The binder covers a patch of short helices and loops on a SnoaL-like domain-containing protein from Hyphomicrobiales, where aromatic and aliphatic side chains lie among charged ones. All structures and changes in binding here come from computation, not experiment.

Target: MRPASLCEVVERARGGDWDHHLQNFLDAFYALDGDITAQGAMIAEDPGFLGDARPDAFLGGVGEHLARRWRLRFIPAWVRHEARYLDTAMFVPDERNLRTYLLCVSPVSFRPWLIFTGPDPLQRARFPYHRGVVRMPLTFPQGPAAAALFEPER

Starting binder: DSFFALIFRKASLASNIIAWVSKRRRLRGKDSPSARAEASEIAAQLLEIVLEDLEEYGARNWDKLSPEEKRQFESFKNYLKSLISRHKSVN

Computed backbone of the complex, before any changes:
Amino acid sequence: MRPASLCEVVERARGGDWDHHLQNFLDAFYALDGDITAQGAMIAEDPGFLGDARPDAFLGGVGEHLARRWRLRFIPAWVRHEARYLDTAMFVPDERNLRTYLLCVSPVSFRPWLIFTGPDPLQRARFPYHRGVVRMPLTFPQGPAAAALFEPER
Amino acid sequence: DSFFALIFRKASLASNIIAWVSKRRRLRGKDSPSARAEASEIAAQLLEIVLEDLEEYGARNWDKLSPEEKRQFESFKNYLKSLISRHKSVN
């Protein structure tokens, strides 16, 4: 059974296989395309921490990227927890000859966390992004109406 | 894939790195001198990657560069080194 939330991803990943659980979660998220309330529920609750800086930072990027790209009702506050910020750049994949490319193409939801990935880091072969076409540029902070949709406090 | 286009892309990347690091600091809600010094250190780390990439290009291609391109290469390399140094000195 696929994870229904990022909380379940973290819980299952304590037993290992982080990439597998995240990939199954993404398949479940993309299967709900068109139902932003259900998709929003999948990322709303704070998943906590694995205690490994790299997946814990990457989770923040996942939550923000999905919220922005699917124009969910808000970006969960937990994605910006101080403990998720890396001090040193993380390259995905970790290949020396790709570093300047990844610096150029990493999405805006990952770069501020010092995470440098390809342009579609959460793409699944079964569910390509064409259904989740971005409807507006990703920016921080946005106007008051956007703040109500993306940051319900402060 | 002209030499000018290569330099322009690396200059653009260097500029974007500084902007991204500033945005990261603002997202954390930090404006203290120590937070700005931390941001400058991160910028220096990322700019070093750009400099290393430029130096590898130069090592492979030096003999194929015109005298004018060699001058531009050295000028840009020195600019990157100066930029990195200024970001480290904030620390």
């Amino acid at each position: 059974m696929r994870p229904a939330s990022l909380c379940e991803v973290v819980e299952r990943a304590r037993g290992g296989d982080w990439d597998h659980h995240l990939q199954n979660f993404l398949d479940a998220f993309y299967a709900l395309d068109g139902d932003i309330t259900a998709q929003g529920a999948m990322i709303a609750e704070d998943p906590g921490f694995l205690g490994d800086a790299r997946p814990d930072a990457f989770l923040g990027g996942v939550g923000e990227h999905l919220a922005r790209r699917w124009r969910l009702r808000f970006i969960p506050a937990w994605v910006r927890h101080e403990a998720r910020y890396l001090d040193t750049a993380m390259f995905v994949p970790d290949e020396r000859n790709l570093r300047t490319y990844l610096l150029c193409v990493s999405p805006v939801s990952f770069r501020p966390w010092l995470i440098f990935t390809g342009p579609d880091p959460l793409q699944r072969a079964r569910f390509p992004y064409h259904r989740g076409v971005v409807r507006m540029p990703l920016t921080f902070p946005q106007g008051p109406a956007a703040a109500a949709l993306f940051e319900p406090e402060r | 894939d002209s030499f000018f286009a290569l330099i322009f892309r690396k200059a653009s990347l260097a500029s974007n790195i500084i902007a991204w690091v500033s945005k990261r600091r603002r997202l954390r809600g930090k404006d203290s001198p120590s937070a700005r010094a931390e941001a400058s250190e991160i910028a220096a780390q990322l700019l070093e990657i750009v400099l290393e990439d430029l130096e590898e290009y130069g090592a492979r291609n030096w003999d194929k560069l015109s005298p004018e391109e060699k001058r531009q290469f050295e000028s840009f390399k020195n600019y990157l080194k100066s930029l990195i140094s200024r970001h480290k000195s904030v620390n």

The 91-residue binder meets this patch with its first two helices. Mutations always refer to the binder.

The first design combines I42V and Q45L in helix 2, where I42 rests against target L114 and Q45 grazes target D87 and T88. The pair is predicted to be severely damaging. No reliable binding mode emerges. A shorter reach toward L114, or a nonpolar group beside the target's polar loop, could be responsible.

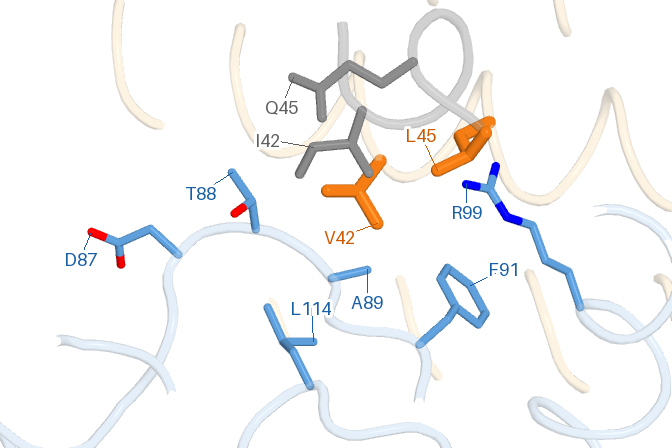
I42V and Q45L near target D87, T88 and L114, with old side chains gray, new ones orange and target residues blue. Only one of the repeated predictions is pictured each time, with dashes for its possible hydrogen bonds; a bond that most other predictions lack is treated as absent in the text.

K30R and E52Q alter two salt bridges, from loop residue K30 to target E82 and from E52 to target R96 and R99. Predicted affinity is about the same, and the starting binder remains the running best. R30 keeps its bridge, while Q52 hydrogen-bonds to R96, suggesting that a neutral polar group can serve here.

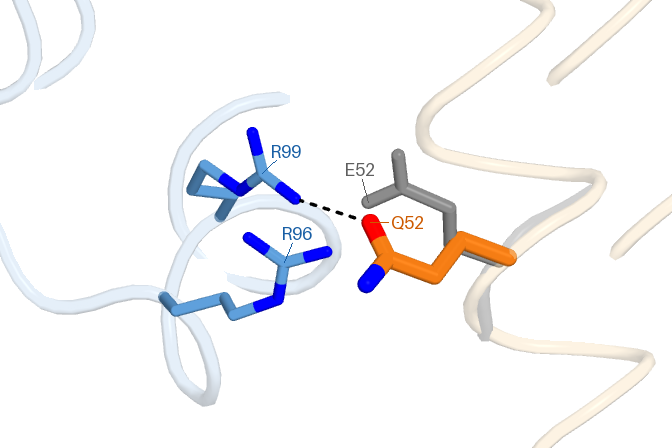
E52Q with target R96 and R99.

Next come W20Q and P67E. In helix 1, W20 lies against target L103, R111 and F116, while P67 in helix 3 has no lasting contact. This design is predicted to bind far worse. Its placement on the target is uncertain, possibly through loss of the broad tryptophan ring, though P67E may contribute.

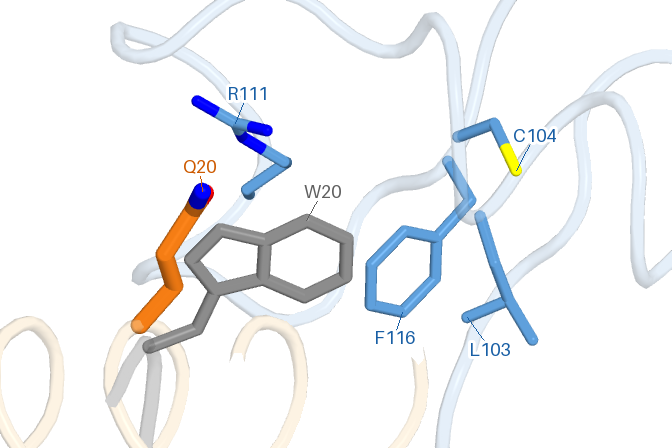
W20Q near target L103, R111 and F116.

R9G in helix 1 and E41R in helix 2 replace residues that have no steady target partner. Together they are expected to enhance affinity greatly, and the design becomes the running best. Neither new residue makes a steady contact, so contacts do not explain the gain. E41R might improve the charge balance near target D87.

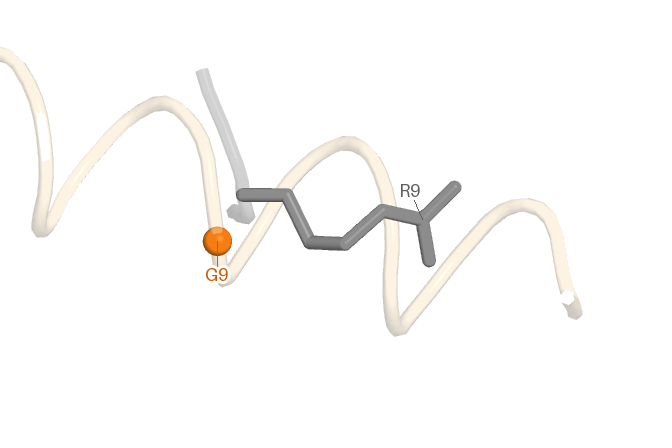
R9G, with no target residue close enough to be drawn.

On this background, R24M is paired with Q45I. R24 lies along target Y85, P112 and L114 and hydrogen-bonds to the L86 backbone, while Q45 brushes target T88. The result is computed to be strongly unfavorable, with no dependable pose. Both mutations remove hydrogen-bonding groups beside a target loop, which may be the cost.

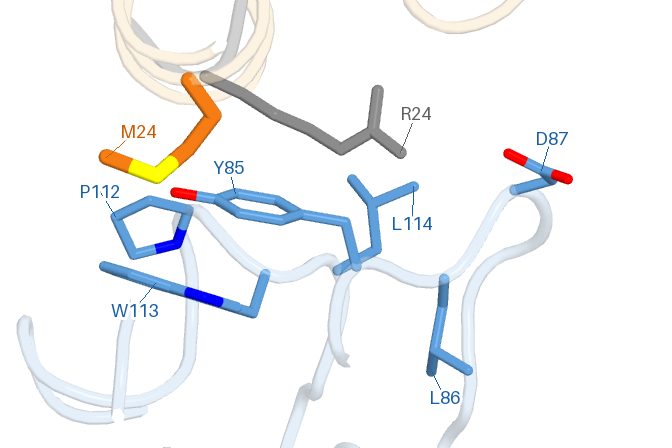
R24M near target Y85, L86, P112 and L114.

W20L removes the ring contacting target L103, R111 and F116. Its companion, D53N, alters a helix 2 aspartate that bridges to target R99, rests on T100 and hydrogen-bonds to that threonine's side chain and backbone. Binding is predicted to be far worse, and the complex is poorly defined. Asparagine cannot form the salt bridge and leucine covers less surface, but their effects cannot be separated.

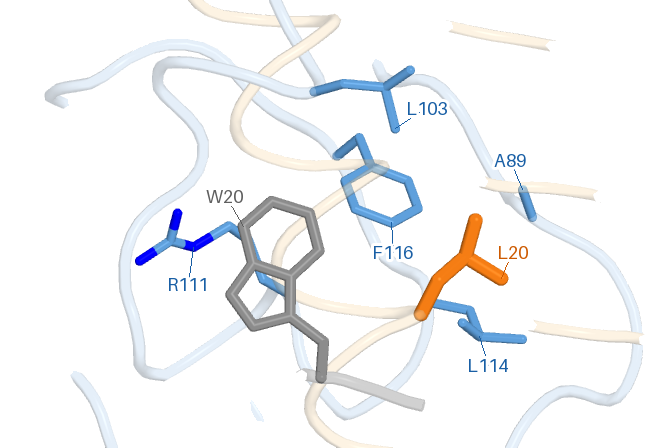
W20L near target L103, R111 and F116.

With K30L and E38S, the residues replaced are the lysine bridging to target E82 and a helix 2 glutamate close to the like-charged target D87. The pair is expected to reduce affinity. Neither replacement holds a contact, the binder shifts, and D53 loses a hydrogen bond to target T100. These losses may outweigh any relief of repulsion.

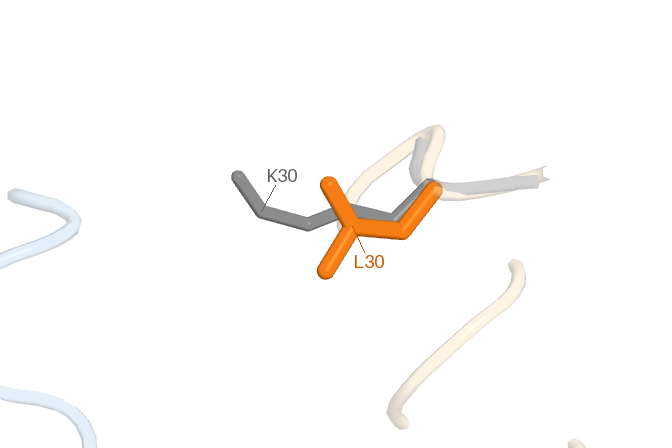
K30L, with no target residue near enough to be shown.

R24Y and D53V change the arginine on target Y85, L86, P112 and L114 and the aspartate on target R99 and T100. The prediction is that this is very damaging. No convincing pose is found, plausibly because valine cannot make the aspartate's polar bonds and tyrosine is a rigid substitute for arginine.

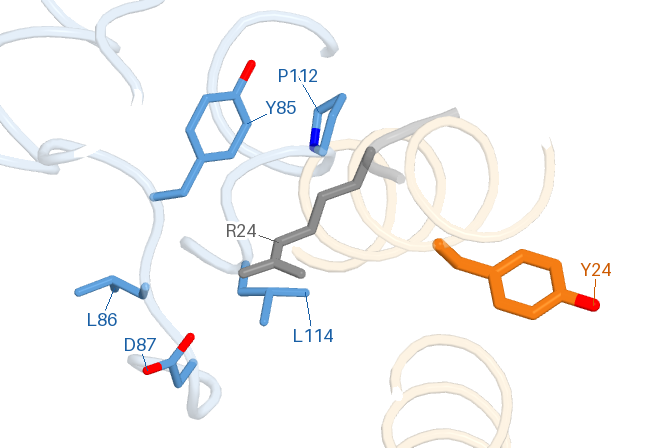
R24Y near target Y85, L86, P112 and L114.

L46I and I49K fall on the nonpolar face of helix 2, where L46 touches target F116 and I49 touches target F91 and R99. This combination is computed to be highly unfavorable, and the binder cannot be placed reliably. Lysine would bring positive charge against an aromatic ring and an arginine, a likely mismatch.

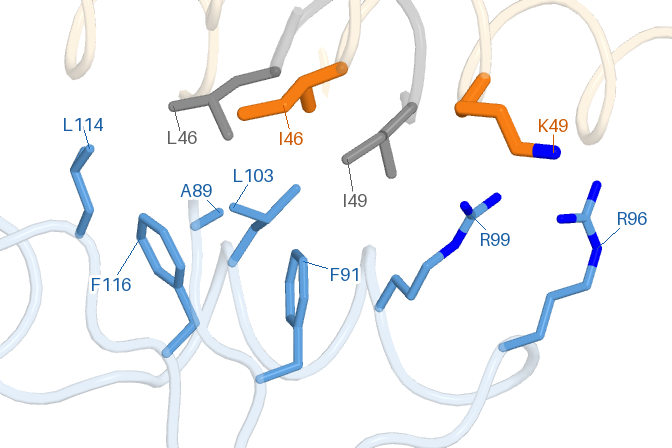
I49K and L46I near target F91, R99 and F116.

Another design joins L46I, at the contact with target F116, to L27V, where helix 1 skims target Y85 and W113. A large drop in affinity is expected. I46 still meets F116 and adds L103, but V27 makes no steady contact. Binder W20 gains target P112, while R24 loses P112 and L114. Both new residues branch near the backbone, which may disturb the helices' fit.

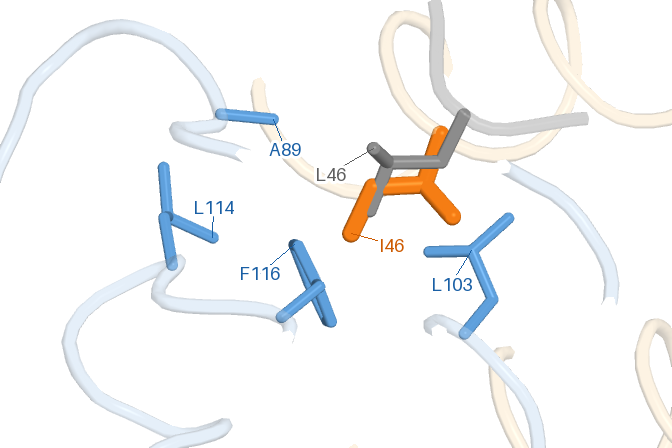
L46I with target L103 and F116.

L13A and I42M change the helix 1 leucine on target L103 and C104 and the isoleucine on target L114. The design is predicted to bind much worse. A13 only grazes T100 and L103, whereas M42 keeps L114 and reaches D87. The binder moves, and D53 no longer rests on T100. Lost nonpolar cover at position 13 is a plausible cause, though not an isolated one.

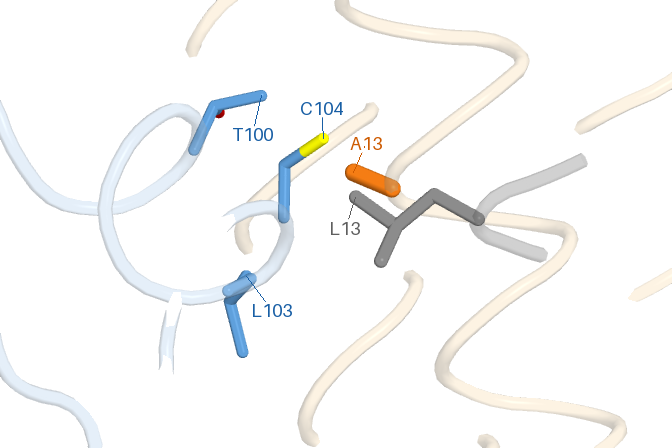
L13A with target T100, L103 and C104.

F3L and W20E both lie in helix 1. F3 has no steady partner, and W20 sits on target L103, R111 and F116. The pair is predicted to be advantageous and joins R9G and E41R in the running best. L3 makes no steady contact and E20 only brushes R111, but the binder settles differently. Its I17 now meets target C104 and R111, and its R25 takes over the hydrogen bond to the L86 backbone from R24, which also leaves Y85 and L114.

The gain may come from this new seating, perhaps helped by negative charge near R111. Glutamine and leucine at position 20 came with other mutations, so their poor predictions do not show that tryptophan is required.

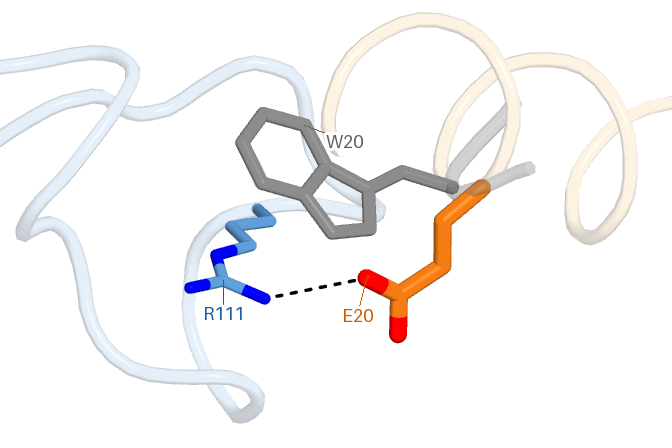
W20E with target R111.

From there, S12P changes a helix 1 serine with no steady contact, and D53H replaces the aspartate bonded to target R99 and T100. The computed effect is strongly unfavorable. H53 hydrogen-bonds to T100 and touches N97, but both it and binder E52 lack the bridge to R99. P12 makes no contact and probably strains its helix.

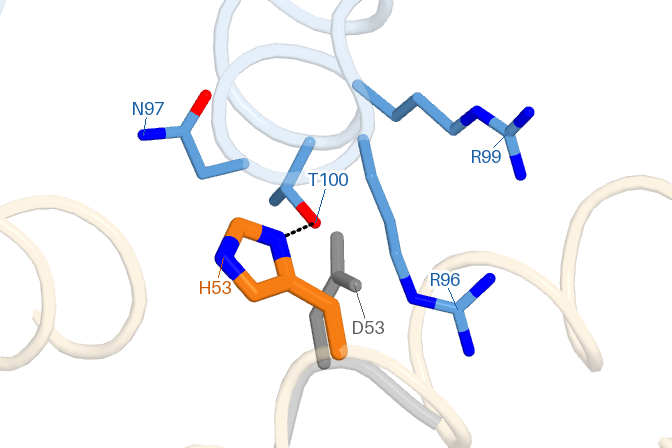
D53H with target N97, R99 and T100.

D53H, again replacing the partner of target R99 and T100, is also tried with P67D, at a position without steady contacts. Binding is predicted to be worse. H53 merely rests on T100, D67 finds no partner, and a shift brings binder R24 near the like-charged target R80. Both histidine designs lose the aspartate's salt bridge, a likely shared cause.

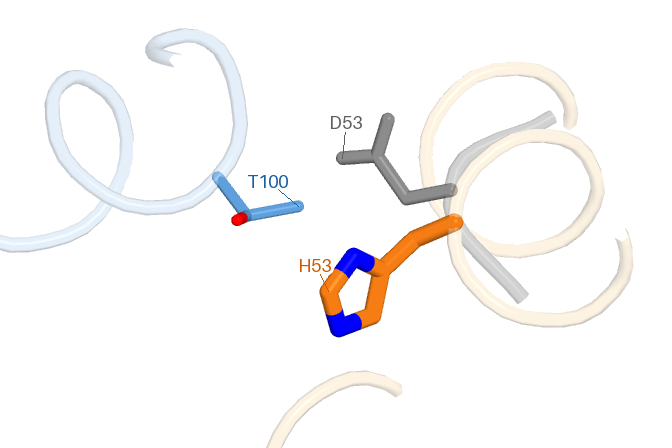
D53H with target T100.

I7L changes a helix 1 residue with no steady contact, while E56D shortens the helix 2 glutamate bridging to target R96. These mutations are expected to reduce affinity. L7 gains no partner and D56 keeps the bridge, but the binder shifts. Its L13 and D53 gain packing on target L103 and T100, while I17 loses C104, R25 loses L114 and D53 loses its bridge to R99. The shorter acid may pull the helix out of position.

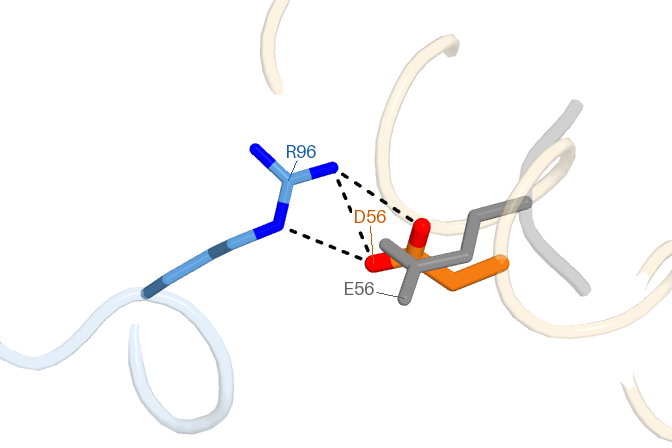
E56D with target R96.

The overall best carries F3L, R9G, W20E and E41R. It has a confidently modelled interface and is predicted to bind far better than the start.

Final binder: DSLFALIFGKASLASNIIAEVSKRRRLRGKDSPSARAEASRIAAQLLEIVLEDLEEYGARNWDKLSPEEKRQFESFKNYLKSLISRHKSVN

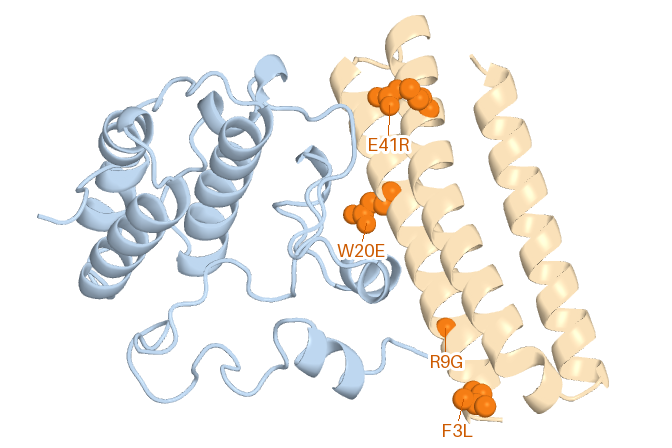
The final complex, with the target pale blue, the binder pale orange and side chains that differ from the start as orange spheres.

Against this target, the predictions favor an acidic stretch on helix 2 facing target R96 and R99. Binder D53 appears the most demanding position, pairing with R99 and hydrogen-bonding to T100. Glutamate is favored at 56, while 52 also accepts glutamine. Beside these, the modelled interface uses nonpolar side chains: binder I49 on target F91, L46 on F116, I42 on L114, and L13 and I17 on C104.

The target's loops are met by long polar side chains. Binder R24 rests on target P112, R25 and R28 engage Y85, and R25, R41 and Q45 hydrogen-bond to the backbone of L86, D87 and A89, respectively. Position 20 need not be aromatic, as glutamate near target R111 is part of the best design.

The predictions argue against replacing D53, shrinking L13, branching or charging the nonpolar face at 46 and 49, respectively, and putting nonpolar residues at 24, 30 or 45. Because every design changes two residues, each of these position-level lessons remains an inference.